Scientist: The target is a STAS domain-containing protein from Micrococcales: MGLIEQAEATGGIDVVSSGGRTCVRMWGEVDGGLRDQASASMALALATTDPVVVDATDVRFIDSSGLAFILQLHLAAAESGQAVTLRDPNRAVLELLEMIGMGEAIVLEHVAPADRPAAS

The starting binder is a nanobody: QLQLQESGPGLVKPSETLSLTCTVSGGSVSASFVFNSWIRQPPGKGLEWIGHIFSGRLTFYNPSLKNRVTISVDTSKNQFSLKLSSVTAADTAVYYCARLNLEEGLEYSRGQGTLVTVSS

A model of the two together, with the target as the first chain:
């Protein structure tokens, strides 16, 4: 029964390091069920002094637990002097922040449009 | 029950400093894992985040306002305050204090708001 619950993932959080920065990636449904992944991801992101990007590109749903994780990571990194930005092109996190009047509390990373393929 | 109450002058002359105070009841202004925030809504516009203070010590300000904003705490009166210097008519808005507690799934409260008009 426990293996079935673990195999039925509806979302996730992980960490990818690249180019001198740390990307905390989120996807799917981000809620309290991801607490262990969130804790592990925070520990990894704060283990370095590299800038952090919180990437919410593939988030389909986020609740108060998921938002709390993002805000806690933002605060912890600020205390250690690490830059944190939010990549949220679909506005899944931003809409929730705006509803509570905090829409500008986290600096946004502007994602350049993908290079277009050459005309053929 | 947690309550927030804004107080301060409703009319401020251009070039002067807008000064507002928020009194917190039912919780400590310096509690850990708490953002105490100022937000505003200019007439006919959306909510704009001004800034916040975390746990009574770490401040963050909207970059567009940061040179004019100070947020501070008075723990003996359980209050936090906003000073916005060099005001113009563009600073006319309803000002709200708000509190976001990151523990146990985010607890959010906002005051009723107070209109501040900048006019000669």
């Amino acid at each position: 029964m426990g293996l079935i619950e673990q195999a039925e993932a509806t979302g996730g959080i992980d960490v990818v390091s690249s180019g001198g920065r740390t990307c905390v990636r989120m996807w799917g449904e981000v809620d309290g069920g991801l607490r262990d992944q969130a804790s592990a991801s925070m520990a990894l992101a704060l283990a370095t002094t590299d800038p952090v990007v919180v990437d919410a590109t593939d988030v389909r749903f986020i609740d108060s637990s998921g938002l709390a994780f993002i805000l806690q990571l933002h605060l912890a990194a600020a205390e250690s002097g690490q830059a944190v930005t939010l990549r949220d092109p679909n506005r899944a996190v931003l809409e929730l922040l705006e509803m509570i009047g905090m829409g500008e509390a986290i600096v946004l990373e502007h994602v350049a449009p993908a290079d277009r393929p050459a005309a053929s | 029950q947690l309550q927030l109450q804004e107080s301060g002058p409703g009319l401020v002359k251009p070039s002067e400093t807008l000064s507002l105070t928020c009194t917190v009841s039912g919780g400590s202004v310096s509690a850990s894992f708490v953002f105490n925030s100022w937000i505003r809504q200019p007439p006919g516009k959306g909510l704009e985040w001004i800034g916040h203070i975390f746990s009574g010590r770490l401040t963050f300000y909207n970059p567009s306002l940061k040179n004019r904003v100070t947020i501070s705490v008075d723990t003996s009166k359980n209050q936090f305050s906003l000073k916005l210097s060099s005001v113009t008519a563009a600073d006319t808005a309803v000002y709200y204090c708000a509190r976001l507690n990151l523990e146990e799934g985010l607890e959010y409260s906002r005051g009723q708001g107070t209109l501040v008009t900048v006019s000669s």

How does it sit?

Colleague: All structures and outcomes here are computed predictions, and no binding has been measured. Numbering is sequential along each chain, not an antibody scheme.

The nanobody covers a largely helical, hydrophobic patch. Its F35 in CDR1 and F54 and F60 in CDR2 gather around target L75, while CDR3 residues L100, L102, L106 and Y108 reach target residues including L67, L71, I100 and M102. Binder R57 forms a salt bridge with target E79. In the framework, W49 rests against target M102, E104 and A105, and N62 hydrogen-bonds to that glutamate.

Scientist: With that as the template, what do F60Y and Y108L do together?

Colleague: Predicted binding is far weaker. In the template, F60 lies against target H74, L75 and A78, and Y108 touches target I100 and hydrogen-bonds to its backbone. The variant has no reliable placement, so its contacts cannot explain the loss.

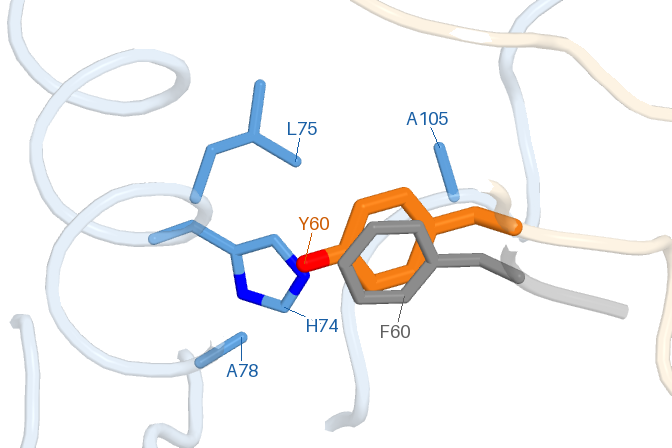
F60Y near target H74, L75, A78 and A105, with the old side chain gray, the new one orange and target residues blue. Dashes in these pictures mark polar contacts in a single prediction; the discussion ignores those that don't recur across predictions.

Scientist: What about F54G with Y108F?

Colleague: The pair weakens predicted binding. Glycine removes the side chain that meets target L75, and phenylalanine lacks tyrosine's hydroxyl. Either could matter, but the new pose is uncertain.

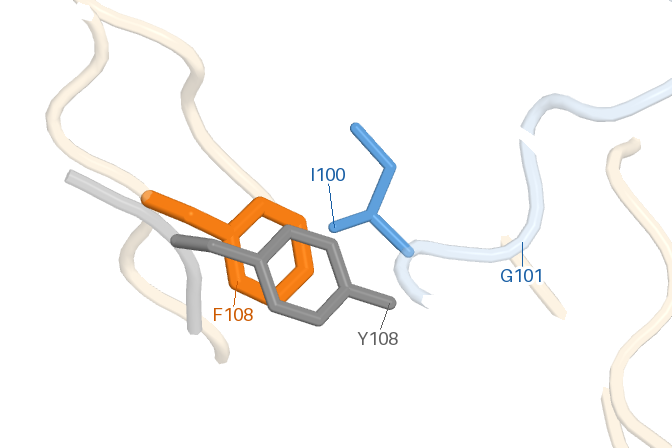
Y108F beside target I100 and G101.

Scientist: And F54V alone?

Colleague: Predicted binding is far stronger, and this becomes the template. Valine keeps the contact with target L75, although binder F60 loses its own. A compact hydrophobic side chain may fit here more easily than a ring.

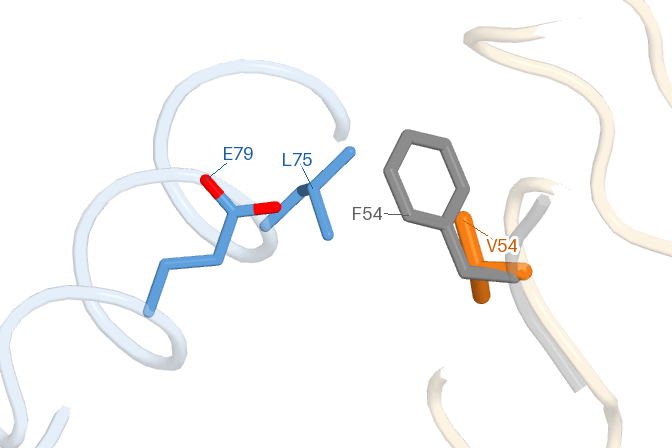
F54V beside target L75 and E79.

Scientist: How does F60Y fare by itself?

Colleague: It makes predicted binding much weaker. Both rings rest on target A78, so the contacts offer no explanation. Perhaps the added hydroxyl is poorly accommodated.

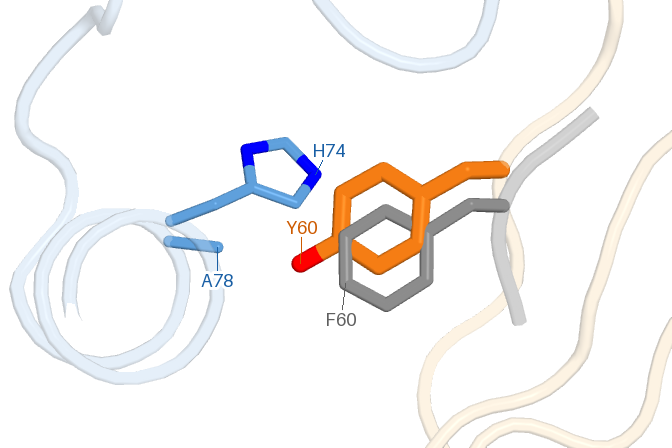
F60Y near target H74 and A78.

Scientist: And Y108L by itself?

Colleague: Modelled binding is far weaker. Leucine still touches target I100 but cannot hydrogen-bond to its backbone through the side chain. The cost could come from losing that bond, the ring, or both.

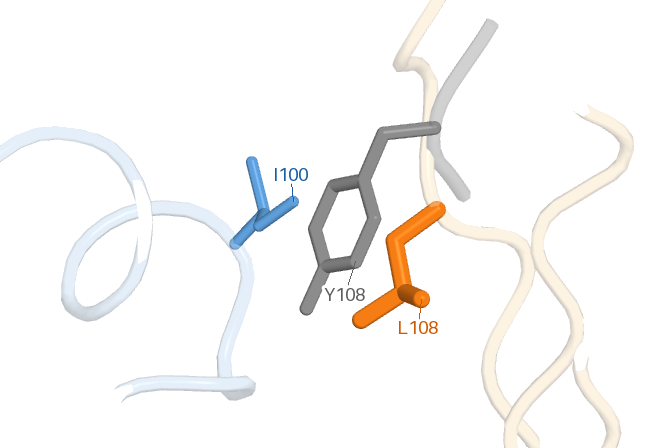
Y108L beside target I100.

Scientist: Suppose the step combines F33W in CDR1 with F60Y?

Colleague: Much weaker binding is predicted. F33 only grazes target L75, whereas tryptophan settles against Q72 and L75, and binder position 60 stays on target A78. Since F60Y is costly alone, this says little about tryptophan.

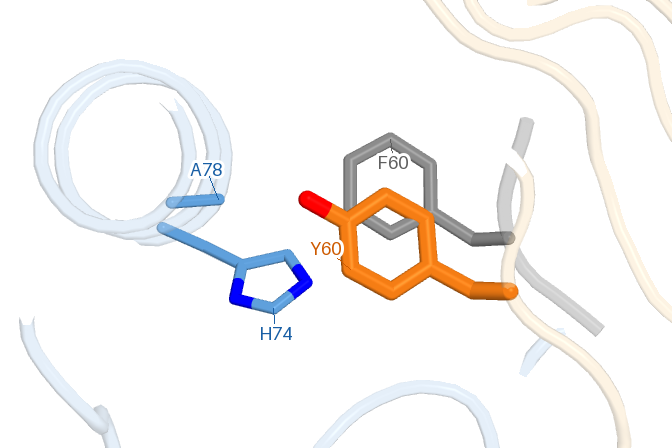
F60Y with target H74 and A78.

Scientist: What happens with S32R and F35L, both in CDR1?

Colleague: Predicted binding is essentially unchanged, and the template stays. Neither residue at position 32 has a lasting target contact. F35 leans on target M102, while leucine just brushes H74. Elsewhere, the backbone of binder L102 gains a hydrogen bond to target Q72, and binder L100 loses target I100, so gains and losses may cancel.

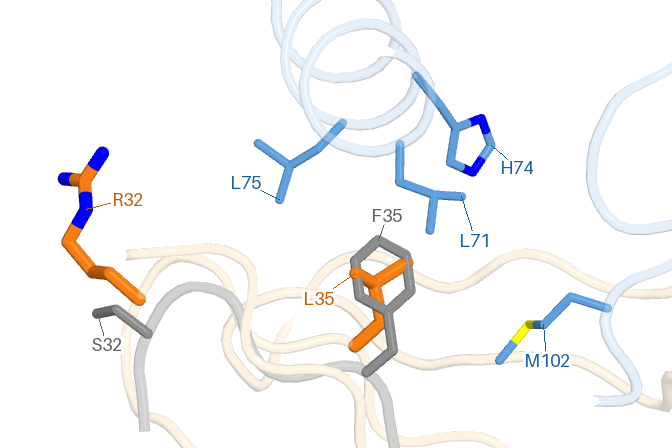
F35L and S32R, with target L71, H74, L75 and M102.

Scientist: How about V54T with Y108F?

Colleague: That step leaves predicted binding far weaker. Threonine still meets target L75, but brings a polar hydroxyl to a hydrophobic neighbour. F108 stays on target I100 without the backbone hydrogen bond. Binder R57 also loses its salt bridge to target E79, though the L102 backbone gains a bond to target Q72. The two replacements' effects cannot be separated.

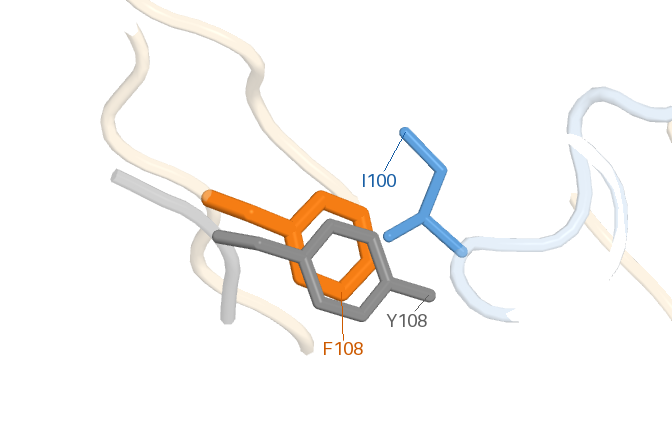
Y108F next to target I100.

Scientist: What does L100D do in the binder's CDR3?

Colleague: Binding is predicted to be much weaker. The leucine lies against target I100, and with aspartate no dependable pose emerges. Burying a charge on this hydrophobic surface is probably expensive.

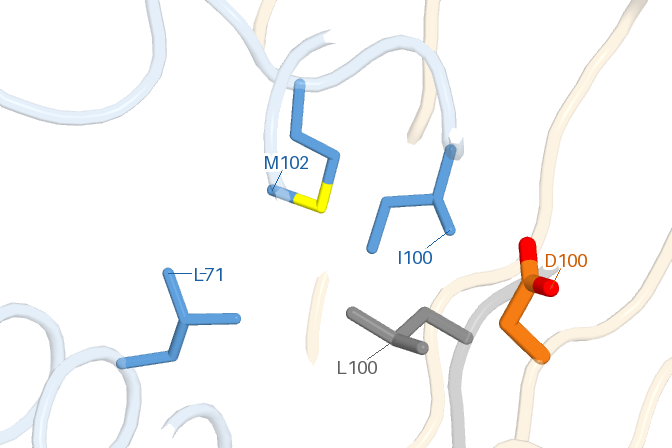
Binder L100D near target L71, I100 and M102.

Scientist: And L100I at the same position?

Colleague: It strengthens predicted binding and joins the template. Where leucine touches target I100, isoleucine meets target L71 and M102. It is similarly hydrophobic but branches closer to the backbone, which may suit this space better.

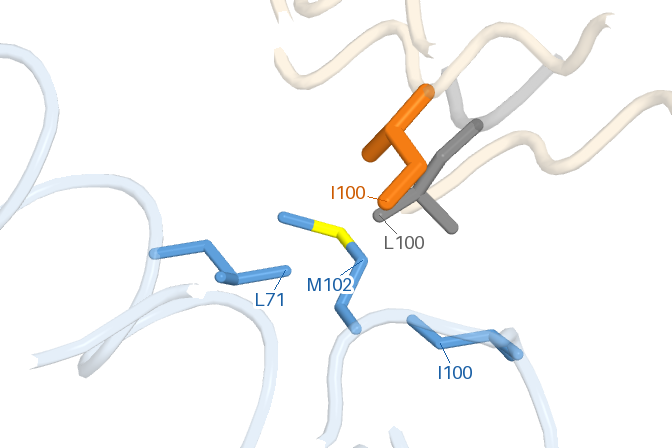
Binder L100I near target L71, I100 and M102.

Scientist: Back in CDR2, what about V54Y?

Colleague: Predicted binding becomes far weaker. Tyrosine keeps target L75 and adds contact and a hydrogen bond with E79, but binder F35 loses target L71 and M102. Bulk at 54 seems to disturb nearby packing, consistent with valine outperforming phenylalanine.

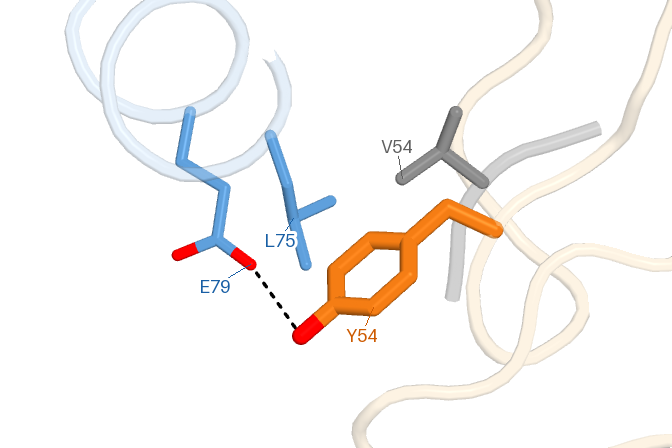
V54Y beside target L75 and E79.

Scientist: What comes of V34L in CDR1 with L102Y in CDR3?

Colleague: Much weaker predicted binding. V34 hardly reaches target L75, while L102 nestles against target A68, L71 and Q72. The larger side chains might crowd that helix, but the variant cannot be placed reliably.

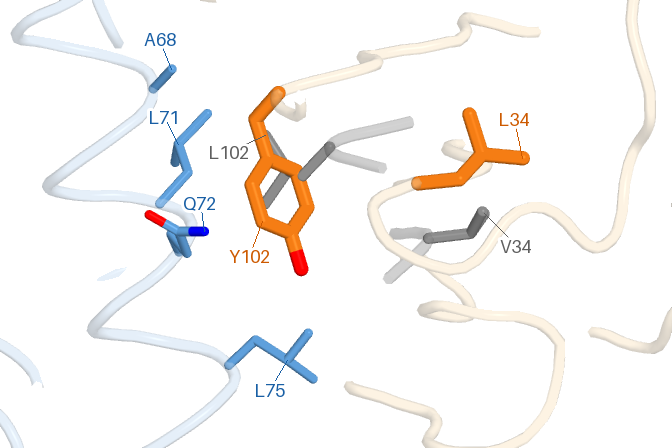
L102Y and V34L, with target A68, L71, Q72 and L75.

Scientist: And L102W with L106N, both in CDR3?

Colleague: Computed binding is again far weaker. Together these leucines cover target L67, A68, L71 and Q72. Tryptophan adds bulk and asparagine adds polarity, either of which could spoil that fit, though there is no trustworthy pose to inspect.

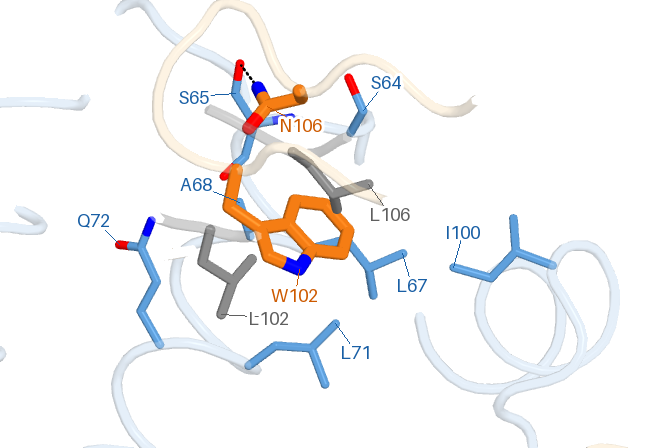
L102W and L106N, with target residues including L67, A68, L71 and Q72.

Scientist: How does F35Y with Y108F fare?

Colleague: Predicted binding is stronger, and both enter the template. F35 touches target L71, H74, L75 and M102. Tyrosine keeps the last three contacts and hydrogen-bonds to H74 and the backbone of L71 and L75. F108 holds target I100 but gives up the backbone bond. Binder L102 gains target L75, and binder W49 loses target M102. The new bonds plausibly outweigh the lost one, though neither replacement is tested alone.

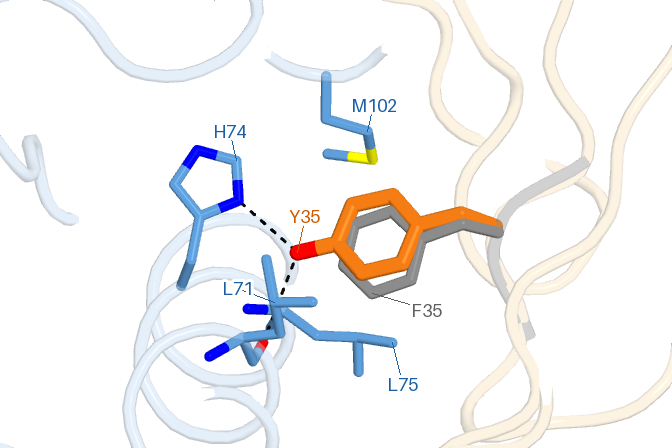
F35Y among target L71, H74, L75 and M102.

Scientist: What about F33W in CDR1 with S55Y in CDR2?

Colleague: Stronger binding is predicted, so the template takes both. Position 33 goes from skimming target L75 to covering Q72, L75 and A76. Position 55 trades serine's hydrogen bond with target E79 for one to the L75 backbone, and lies against both residues. Binder Y35 gains target L71, while binder L58, I100 and L102 lose target E79, L71 and L75 respectively. Broader coverage of the helix may explain the gain, which belongs to the pair.

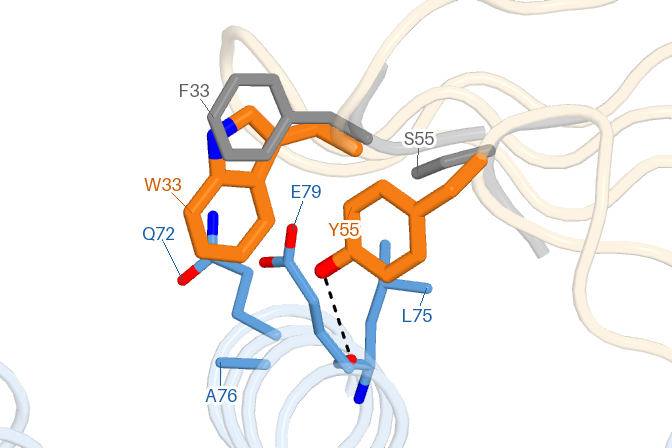
S55Y and F33W, with target Q72, L75, A76 and E79.

Scientist: What does F60I do?

Colleague: It greatly weakens predicted binding. Phenylalanine rests on target A78, which isoleucine scarcely reaches, suggesting that the ring's reach matters. New contacts from binder L47, Y55 and I100 to target G101, E79 and L71 respectively do not make up for it.

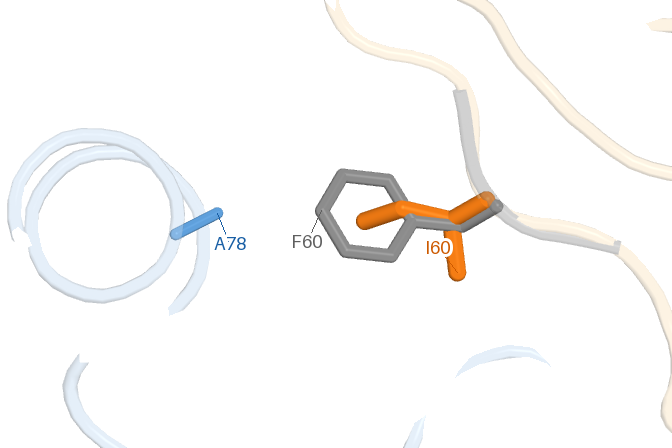
F60I beside target A78.

Scientist: And W33S with Y55R?

Colleague: Predicted binding is far weaker. Serine reduces tryptophan's spread over target Q72, L75 and A76 to a faint touch on L75. Arginine forms a salt bridge with target E79 but loses tyrosine's packing and backbone bond at L75. The charge pair apparently cannot replace what the two rings provide.

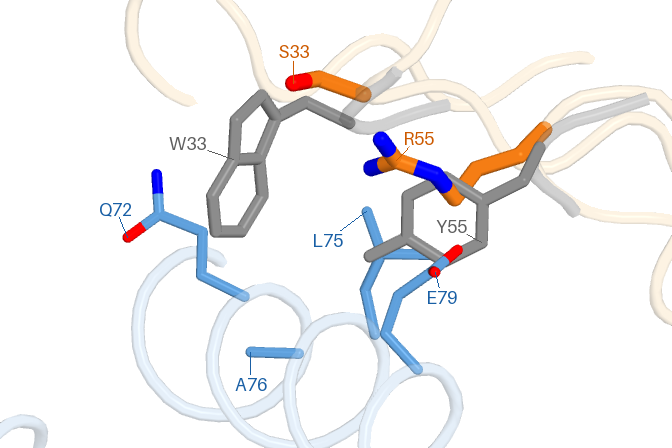
Y55R and W33S, with target Q72, L75, A76 and E79.

Scientist: Which design is best overall?

Colleague: The template carrying F33W, F35Y, F54V, S55Y, L100I and Y108F. Its interface is modelled with confidence, and its predicted binding is far stronger than at the start.

Its sequence is: QLQLQESGPGLVKPSETLSLTCTVSGGSVSASWVYNSWIRQPPGKGLEWIGHIVYGRLTFYNPSLKNRVTISVDTSKNQFSLKLSSVTAADTAVYYCARINLEEGLEFSRGQGTLVTVSS

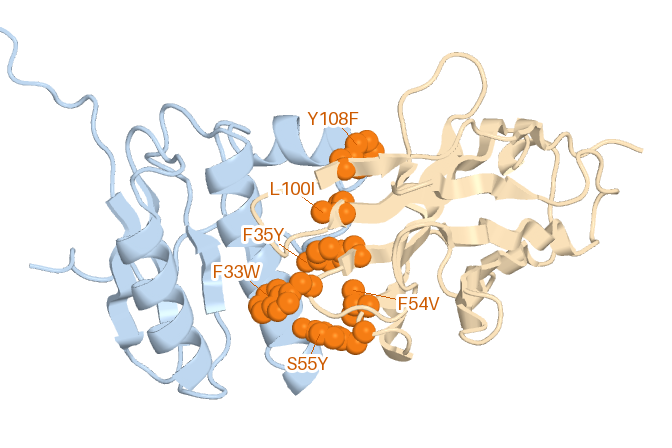
The final complex, with the target pale blue, the binder pale orange and side chains that differ from the start as orange spheres.

Scientist: So what does this target want from a binder?

Colleague: The predictions favor well-fitted hydrophobic packing around target L71, L75, I100 and M102. The clearest evidence, from single replacements, supports compact valine at binder position 54, isoleucine at 100 and phenylalanine at 60. Paired replacements support W33 with Y55, and Y35 with F108, with both tyrosines hydrogen-bonding to the target helix. At 108, a ring may matter more than its hydroxyl. Binder leucines 102 and 106 cover the helix near target A68, while binder R57 and N62 supply polar contacts to target E79 and E104.

The predictions disfavor aspartate at binder position 100, large rings at 54, tyrosine or isoleucine at 60, and leucine at 108. On paired evidence only, they also discourage glycine or threonine at 54, aromatics at 102, asparagine at 106, and serine at 33 with arginine at 55. An extra hydrogen bond or salt bridge appears to be a poor trade when it costs the central packing.